# Swapping side chains on a PIN domain binder

The surface in question is a helical face of a PIN domain-containing protein from Micrarchaeota archaeon. It mixes greasy patches (Y12, L13, A57, F58) with charge: E53 and E56 are acidic, and R50 is basic. A loop at G26, D27 and F28 lies at one edge. The binder is an antibody Fv with a heavy chain (HC) and a light chain (LC). Residues marked HC or LC belong to the binder, all others belong to the target, and numbering simply runs along each chain as shown.

Target: MYFLDTYAMIEYLRGNRKAEKIIENGDFCTSDYQLMELYYISLREQGENRAEEYFEAFAIAKVSIPERTLKNAMKMRLEFQNKGKNISYVDAIGYAYSLENGMEFVTGDAAFAGLGNVENISR

Starting binder: VH: EVQLVESGGGLVKPGGSLRLSCAASGYSKLNPRTHWVRQAPGKGLEWIGYITMLTGYAHYNEKFKTRFTISVDKAKNSAYLQMNSLRAEDTAVYYCTRINLPVFSFAYWGQGTLVTVSS VL: DIQMTQSPSSLSASVGDRVTITCRASEDISNQLAWYQQKPGKVPKLLIYDSDKLETGVPSRFSGTGSGTDYTLTISSLQPEDVATYFCQQTYSSPATFGQGTKLEIK

Predicted complex (target, then binder):
């Protein structure tokens, strides 16, 4: 079971082969926080028509993020910061949800390198 | 692979109504919308509108908005085109089609269903 | 609405010829253009998306180019099975408008 960060969805839409295999062959989810970022990037790069359809396409796999998970994500973000690694709020939320639910967190951010529950799809 | 089948076409008199169906089968994870497109005999393709299968939100070409309604039955993975106040110029083959991301273009087409509007 | 104009309306060519069909949009569509082939009695088939990307299973003799408002479909060496009507479509904004079509025939 995969949790897709925003980069994973964008790389799929750009034709990244690793992202393609994960999304075509695996079960996945994401949240409104990642979808919000997907919409913004798609709106900026490709226009409203594509941004709307990309959002709708991935929203079928949307999960709700519990309040406890949001708080845990912020604690984890602080722990990353204390180790000199700056991760976004949205990445921290996806990572925390992934850990709590036994999922693989799909990202391209090097801050997650070497972690056992992370599928890195950097280009 | 997604397959689309239109049905419900036929002969109808001017001013009449007809409901077309688009049934989808097979699997594709990222095709959130079903589109309707028509082609009059010997003519080009004309986009009618789409419906978002998950939410039931429909968006229309303004040309058709007052006479045509698109709806969805999610349980049957089906979309419908309700056509009212039909005119002779509505005579066409009606297709349903879907985009299959990451390809943002109509990759899946049904076989079409013919609607003939005549006296 | 964005208008799509194709040229020529019809075309006759010999097997082996290089064939070029053009499509003009009434405004910039940022390479968000598709090409479709419709053989007689058949449904449309996607050939090219995003102006220059070949759909899976489409022969490499088909190619697309262009930007802004001007786009071109090329068949590098015409084959008998390429007899069809070809349509362009913009996917940049609603309504997703099509060109009027170009009918291609073999001499």
């Amino acid at each position: 079971m995969y949790f897709l960060d925003t980069y994973a969805m964008i790389e799929y839409l750009r034709g990244n082969r690793k992202a393609e295999k994960i999304i075509e062959n695996g079960d996945f989810c994401t949240s409104d926080y990642q979808l919000m970022e997907l919409y913004y990037i798609s709106l900026r790069e490709q226009g409203e028509n594509r941004a709307e359809e990309y959002f709708e396409a991935f929203a079928i796999a949307k999960v709700s993020i519990p309040e406890r998970t949001l708080k845990n994500a912020m604690k984890m973000r602080l722990e990353f910061q204390n180790k000199g690694k700056n991760i976004s709020y949205v990445d921290a939320i996806g990572y925390a949800y992934s850990l709590e639910n036994g999922m693989e967190f799909v990202t391209g951010d090097a801050a997650f390198a070497g972690l056992g529950n992370v599928e890195n799809i950097s280009r | 692979e997604v397959q689309l089948v239109e049905s419900g076409g036929g002969l109808v008199k001017p001013g009449g109504s007809l409901r077309l169906s688009c049934a989808a089968s097979g699997y594709s994870k990222l095709n959130p919308r079903t589109h309707w497109v028509r082609q009059a005999p010997g003519k080009g393709l004309e986009w009618i509108g789409y419906i978002t299968m998950l939410t039931g939100y429909a968006h229309y070409n303004e040309k058709f908005k007052t006479r045509f309604t698109i709806s969805v039955d999610k349980a049957k993975n089906s979309a419908y085109l309700q056509m009212n106040s039909l005119r002779a110029e509505d005579t066409a083959v009606y297709y349903c089609t879907r985009i299959n991301l990451p390809v943002f273009s109509f990759a899946y087409w049904g076989q079409g269903t013919l609607v003939t509007v005549s006296s | 609405d964005i208008q799509m104009t194709q040229s020529p309306s019809s075309l006759s060519a010999s097997v082996g010829d290089r064939v070029t069909i053009t499509c003009r949009a009434s405004e910039d569509i940022s390479n968000q253009l598709a090409w479709y082939q419709q053989k007689p009695g058949k449904v449309p088939k996607l050939l090219i998306y995003d102006s220059d990307k070949l759909e899976t299973g489409v022969p490499s003799r088909f190619s697309g180019t262009g930007s802004g408002t001007d786009y071109t479909l090329t068949i590098s060496s015409l084959q008998p099975e390429d007899v069809a009507t070809y349509f362009c479509q913009q996917t940049y904004s609603s309504p997703a408008t099509f060109g009027q079509g170009t009918k291609l025939e073999i001499k």

Everything said here about structure and binding comes from computed predictions, not from measurements.

In the starting model, the heavy chain covers the greasy patches and the two glutamates, while the light chain reaches R50, Q46 and N49. Each variant below is compared with the incumbent, the best design up to that point.

## 1. HC L30I + HC P102D + LC D50Y

**Problem:** Is the binding of the binder to the target lower or higher after HC L30I + HC P102D + LC D50Y, one swap each in CDR-H1, CDR-H3 and CDR-L2?

**Solution:** Lower, by a wide margin, in the prediction; the starting design remains the incumbent. There, HC L30 packs against Y12, A57 and F58, HC P102 rests on Y12 and L13, and LC D50 forms a salt bridge with R50. The variant's model settles on no trustworthy placement, so its new contacts cannot be read. One likely factor is charge: the set puts an acid where proline met a greasy patch and removes the acid that paired with R50. The three swaps arrive together, so the loss cannot be pinned on any one.

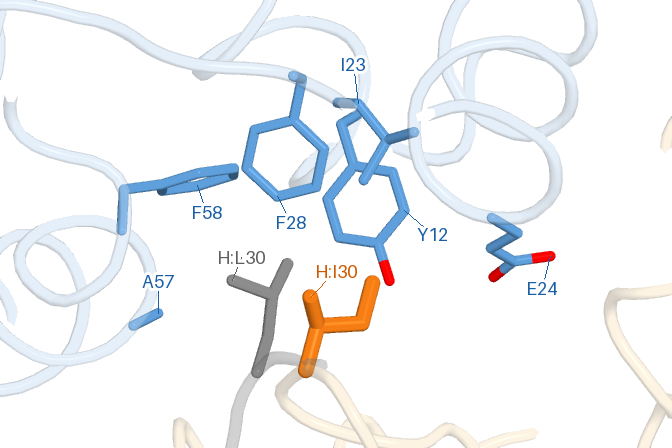
Close-up of HC L30I near Y12, A57 and F58, with the old side chain in gray, the new one in orange and the target's residues in blue. Each close-up shows one of several predicted models, with close polar atoms joined by dashes; the discussion ignores those that don't recur across predictions.

## 2. HC L30Y + HC P32V + HC T52R

**Problem:** Say we engineer HC L30Y + HC P32V + HC T52R into the incumbent, two swaps in CDR-H1 and one in CDR-H2. Gain, loss, or no real change in binding?

**Solution:** Loss, according to the prediction, so none of the three is kept. HC L30 gives up Y12, A57 and F58, and its tyrosine replacement packs only against F28. HC V32 keeps E56 and A57 but loses the proline's contact with E53. HC R52 still lies against E56, without the hydrogen bond that threonine makes there. The shrunken greasy contact at position 30 may contribute, but the variant cannot separate it from the other two changes.

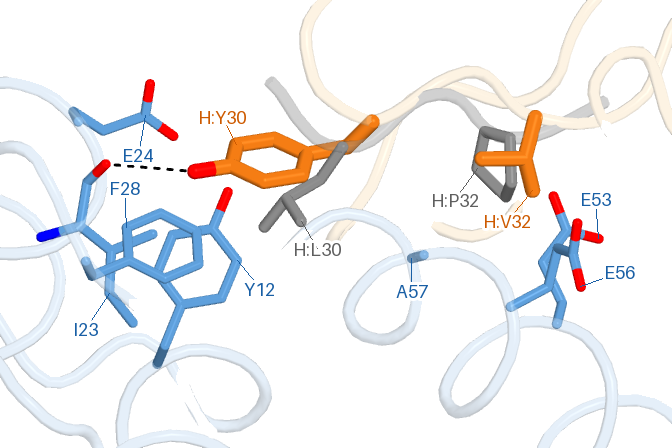
Close-up of HC L30Y and HC P32V, with Y12, F28, E53, E56 and A57 among the target residues drawn.

## 3. HC L30F

**Problem:** Does HC L30F, a single swap in CDR-H1, cost us anything in binding to the target?

**Solution:** Yes, predicted binding is lost, and leucine stays at position 30. This happens even though phenylalanine touches more of the target: it keeps Y12, A57 and F58 and adds I23 and F28. The losses are next door. HC K29 drops its hydrogen bond to the backbone of I23, HC T52 drops its hydrogen bond to E56, and HC P32 no longer packs on E56, while HC R33 gains a hydrogen bond to N49. Perhaps the bulkier ring fits only by disturbing its neighbors.

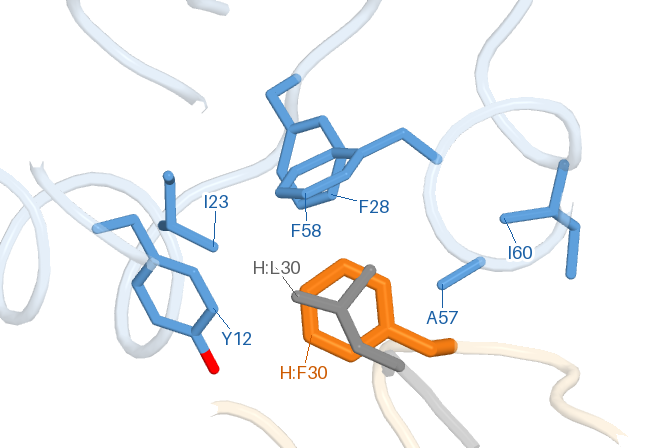
Close-up of HC L30F beside Y12, I23, F28, A57, F58 and I60.

## 4. HC L101M

**Problem:** Suppose HC L101M were introduced into the incumbent's CDR-H3. What would happen to its binding?

**Solution:** It would likely improve, the prediction says, and HC M101 is carried forward in a new incumbent. HC L101 packs on Y54 and makes a hydrogen bond to Y12 through its own backbone. Methionine gives up that bond, keeps Y54 and adds packing on L13. Elsewhere, HC K29 trades its hydrogen bond to the backbone of I23 for a salt bridge with D27, HC L30 also reaches I23 and F28, and HC P32 loses E53 and E56. A plausible reason is that methionine's long, nonpolar side chain suits greasy L13.

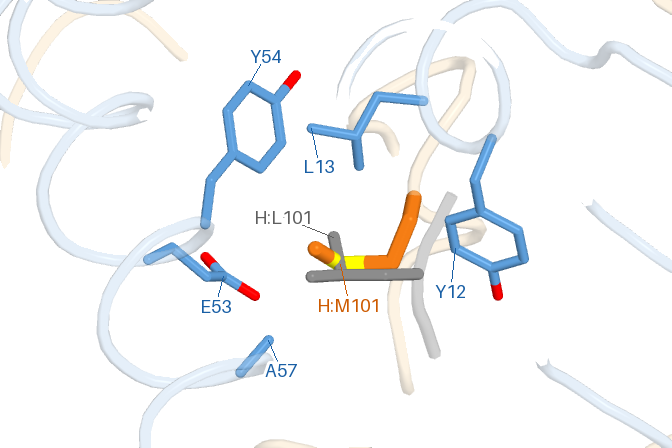
Close-up of HC L101M near Y12, L13, E53, Y54 and A57.

## 5. HC T52S

**Problem:** Is the binding of the binder to the target lower or higher after HC T52S, a swap in CDR-H2 of the incumbent?

**Solution:** Lower, by the model's estimate, so threonine stays. In the incumbent, HC T52 packs on E56. Serine makes a hydrogen bond to E56 instead, and HC P32 picks up packing on E56 and A57, but HC M101 loses L13. Serine lacks threonine's methyl group, and the lost packing may outweigh the new hydrogen bond.

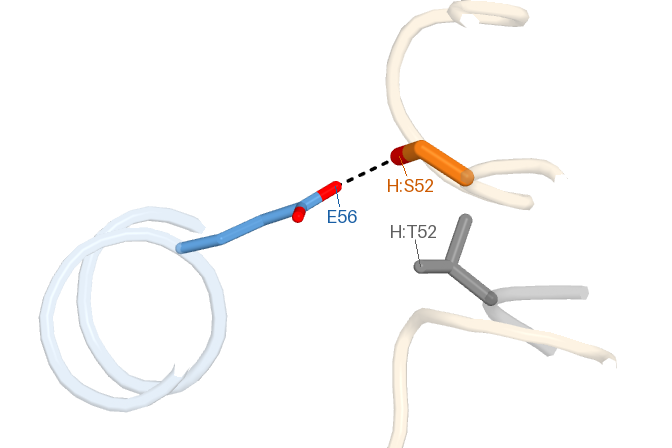
Close-up of HC T52S facing E56.

## 6. HC K29L

**Problem:** Say we engineer HC K29L into the incumbent's CDR-H1. Gain, loss, or no real change in binding?

**Solution:** Loss, and a large one in the prediction; lysine is retained. HC K29 hydrogen-bonds to the backbone of G26, forms a salt bridge with D27 and packs on F28. Leucine has only slight contact with G26, A57 and I60. HC L30 loses F28, HC T52 loses E56, and HC M101 exchanges L13 for E53, while HC P32 gains E56 and A57. A likely reason is that a bulky greasy side chain finds little to suit it beside this polar stretch of loop.

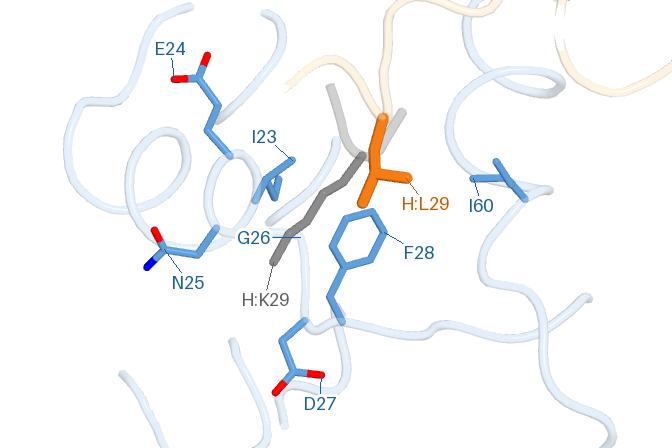
Close-up of HC K29L near I23, G26, D27, F28 and I60.

## 7. HC L54N + HC P102T + LC N31K

**Problem:** Does HC L54N + HC P102T + LC N31K, with swaps in CDR-H2, CDR-H3 and CDR-L1, cost us anything in binding to the target?

**Solution:** No, it gains predicted binding, and all three swaps join HC M101 in the new incumbent. HC N54 packs on I60, just as leucine did. HC P102 lies against G15, whereas HC T102 packs on L13. LC position 31 has no steady contact with the target before or after. HC T52 also gains a hydrogen bond to E56, and HC M101 adds E53. These extra contacts may account for the gain, but the variant does not show which swap brings it.

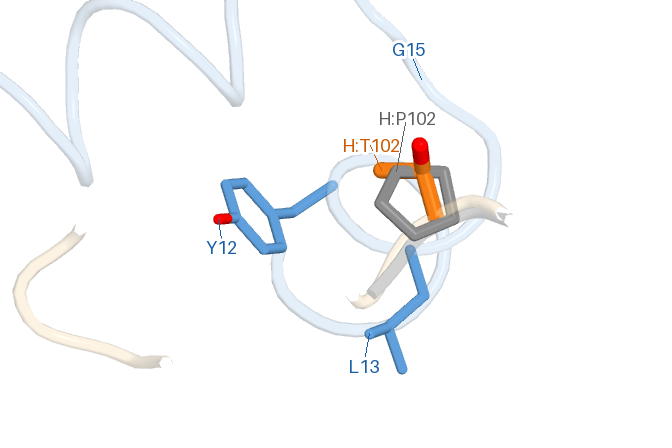
Close-up of HC P102T near Y12, L13 and G15.

## 8. HC K29I + HC T52N + HC T102P

**Problem:** Suppose HC K29I + HC T52N + HC T102P were introduced into the incumbent, the last returning proline to CDR-H3. What would happen to its binding?

**Solution:** It would probably weaken a great deal, on the model's showing, and the incumbent stands. HC K29 now holds the backbone of G26 with a hydrogen bond and packs on F28; isoleucine merely grazes F28. HC N52 keeps the hydrogen bond to E56 but not the packing. HC P102 covers both Y12 and L13, more than HC T102, which meets only L13. As with leucine, a bulky greasy side chain at position 29 may suit the polar loop poorly, though the other swaps could share the blame.

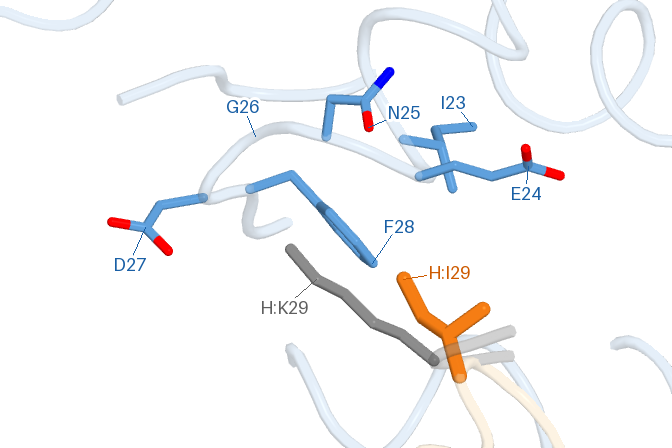
Close-up of HC K29I near I23, G26, D27 and F28.

## 9. HC K29A

**Problem:** Is the binding of the binder to the target lower or higher after HC K29A, made alone in the incumbent's CDR-H1?

**Solution:** Neither; it is predicted to be essentially the same, and the incumbent keeps its lysine. Alanine loses the hydrogen bond to the backbone of G26 and the packing on F28, and packs on I23 instead. So the lysine's contacts do not seem essential. Alanine is small, which may let it sit here without the trouble seen with leucine.

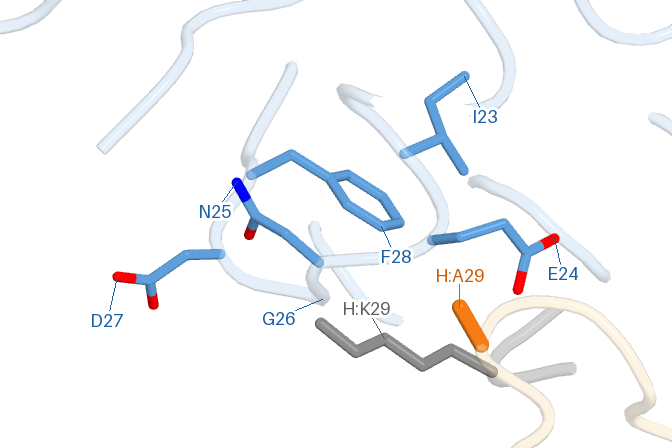
Close-up of HC K29A near I23, G26, D27 and F28.

## 10. LC S51A

**Problem:** Say we engineer LC S51A into the incumbent's CDR-L2. Gain, loss, or no real change in binding?

**Solution:** No real change is predicted, and serine stays. Neither side chain has a steady contact with the target, so trading a small polar residue for a small nonpolar one probably leaves the interface as it was.

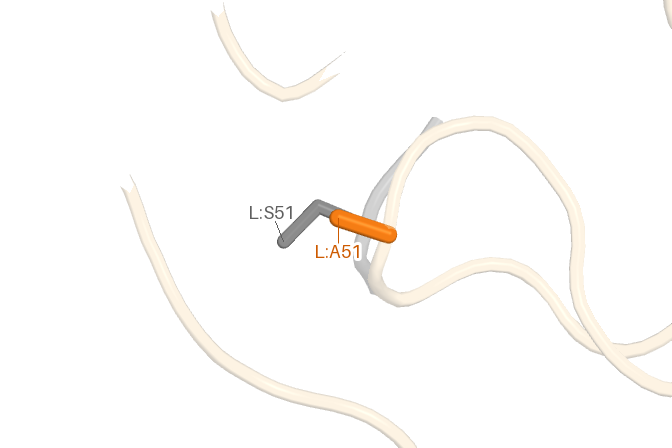
Close-up of LC S51A, with no target residue close enough to be drawn.

## 11. HC F104W

**Problem:** Does HC F104W, a swap in CDR-H3, cost us anything in binding to the target?

**Solution:** Yes, much of the predicted binding is lost, and phenylalanine remains. The direct contacts give no warning: both residues pack on R50, E53 and Y54, and tryptophan adds a hydrogen bond to Y54. Around it, though, HC M101 leaves L13 for A57, and LC T91 loses the hydrogen bond its backbone makes to N49. Tryptophan's greater size may be what unsettles these neighbors.

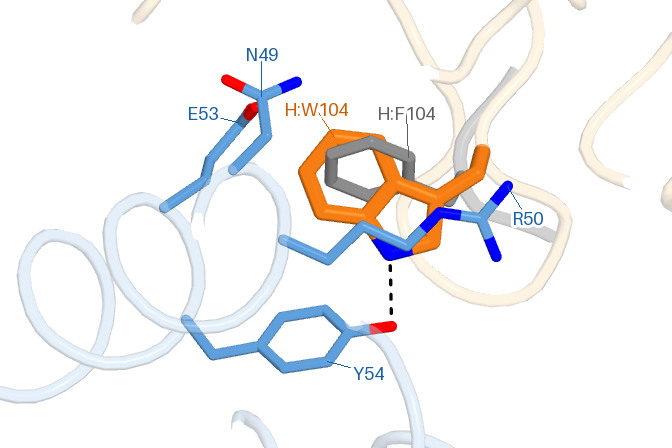
Close-up of HC F104W near N49, R50, E53 and Y54.

## 12. HC R33D + LC D50S + LC S94T

**Problem:** Suppose HC R33D + LC D50S + LC S94T were introduced into the incumbent, in CDR-H1, CDR-L2 and CDR-L3. What would happen to its binding?

**Solution:** It would probably weaken sharply, the prediction suggests, and nothing is carried forward. HC R33 forms salt bridges with E53 and E56, LC D50 forms one with R50, and LC S94 only brushes N49. The variant has no reliable modelled placement, so its own contacts stay unknown. The likeliest reason is charge: an acid now faces two glutamates, and R50 loses its acidic partner. The shares of the three swaps remain unresolved.

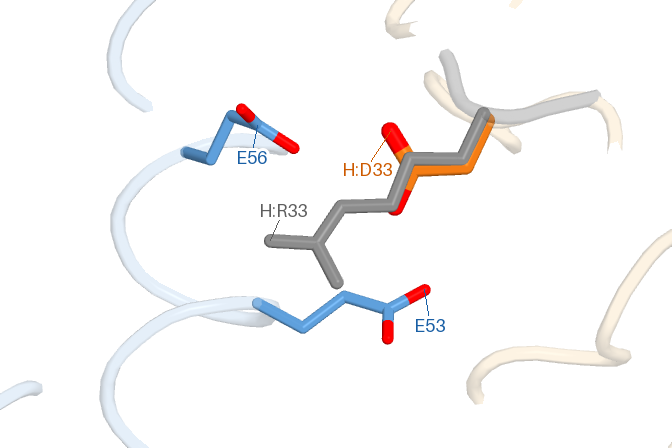
Close-up of HC R33D, laid onto the earlier design's pose, beside E53 and E56.

## 13. HC L30I

**Problem:** Is the binding of the binder to the target lower or higher after HC L30I, this time made alone in the incumbent?

**Solution:** Neither; the prediction is essentially the same, and leucine is kept. Both side chains pack on Y12, I23, F28, A57 and F58, as might be expected of two greasy residues of equal size. This also makes the swap an unlikely main cause of the large loss in the first variant, although the background there is different.

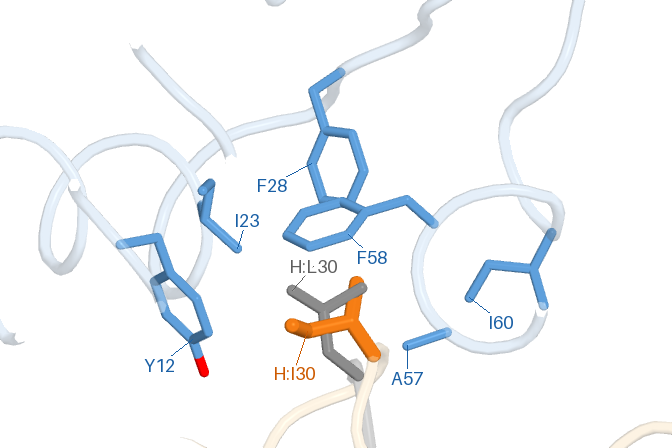
Close-up of HC L30I near Y12, I23, F28, A57, F58 and I60.

## 14. HC K29R + HC T52I + LC Y92H

**Problem:** Say we engineer HC K29R + HC T52I + LC Y92H into the incumbent, in CDR-H1, CDR-H2 and CDR-L3. Gain, loss, or no real change in binding?

**Solution:** No real change, as predicted, so the incumbent stays as it is. HC R29 keeps the lysine's hydrogen bond to the backbone of G26 and its packing on F28, and adds a salt bridge with D27. HC I52 packs on E56 but loses the hydrogen bond. LC position 92 touches N49 only lightly either way, and LC Q32 loses its hydrogen bond to R50. Gains and losses may cancel, but the combination cannot show that.

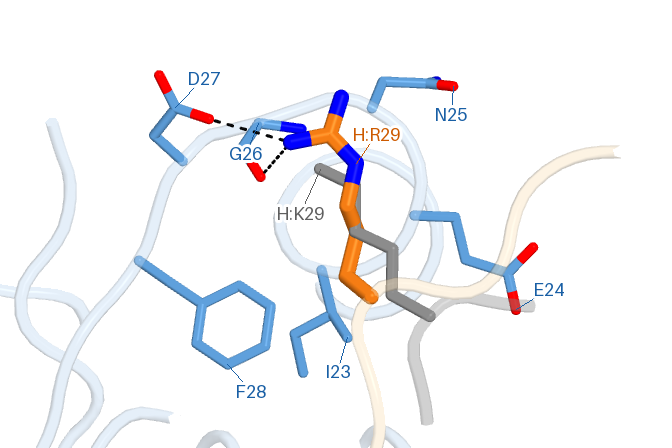
Close-up of HC K29R near I23, G26, D27 and F28.

## What this target wants from a binder

The best design overall is the one from the seventh variant, carrying HC L101M + HC L54N + HC P102T + LC N31K. It is predicted to bind far better than the starting design, with a confidently modelled interface.

Final binder: VH: EVQLVESGGGLVKPGGSLRLSCAASGYSKLNPRTHWVRQAPGKGLEWIGYITMNTGYAHYNEKFKTRFTISVDKAKNSAYLQMNSLRAEDTAVYYCTRINMTVFSFAYWGQGTLVTVSS VL: DIQMTQSPSSLSASVGDRVTITCRASEDISKQLAWYQQKPGKVPKLLIYDSDKLETGVPSRFSGTGSGTDYTLTISSLQPEDVATYFCQQTYSSPATFGQGTKLEIK

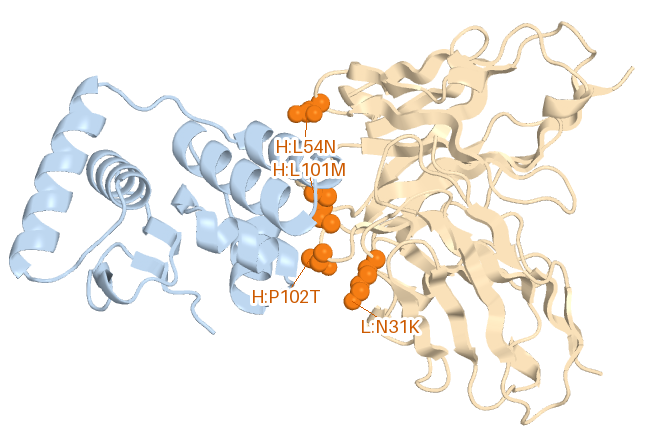
The whole final complex, with the target in pale blue, the binder in pale orange and the side chains that differ from the start as orange spheres.

The predictions favor matching each patch in kind. At HC 30, over Y12, A57 and F58, they favor a mid-sized greasy side chain: leucine and isoleucine do equally well, phenylalanine does worse, and tyrosine appears only in a losing trio. At HC 101, methionine is preferred to leucine, near L13 and Y54. At HC 104, phenylalanine suits R50, E53 and Y54, and the larger tryptophan is best avoided.

Charge appears to matter where the target is charged. HC R33 faces E53 and E56, and LC D50 faces R50. Keeping both is the cautious choice, since every variant that changes either one falls far behind, though always alongside other swaps.

At HC 29, beside G26, D27 and F28, lysine and alanine are predicted to be equal, and arginine is tolerated in a neutral trio. Leucine is strongly disfavored, and isoleucine falls in a poor trio, so bulky greasy residues are the ones to avoid. At HC 52, threonine is favored over serine against E56; isoleucine is tolerated in company, while arginine and asparagine appear only in losing sets.

HC N54, HC T102 and LC K31 come as a winning group, so their separate worth is open. The broader lesson is that a new contact is no guarantee of a gain: phenylalanine at HC 30 and tryptophan at HC 104 both add contacts, and both are predicted to bind less well.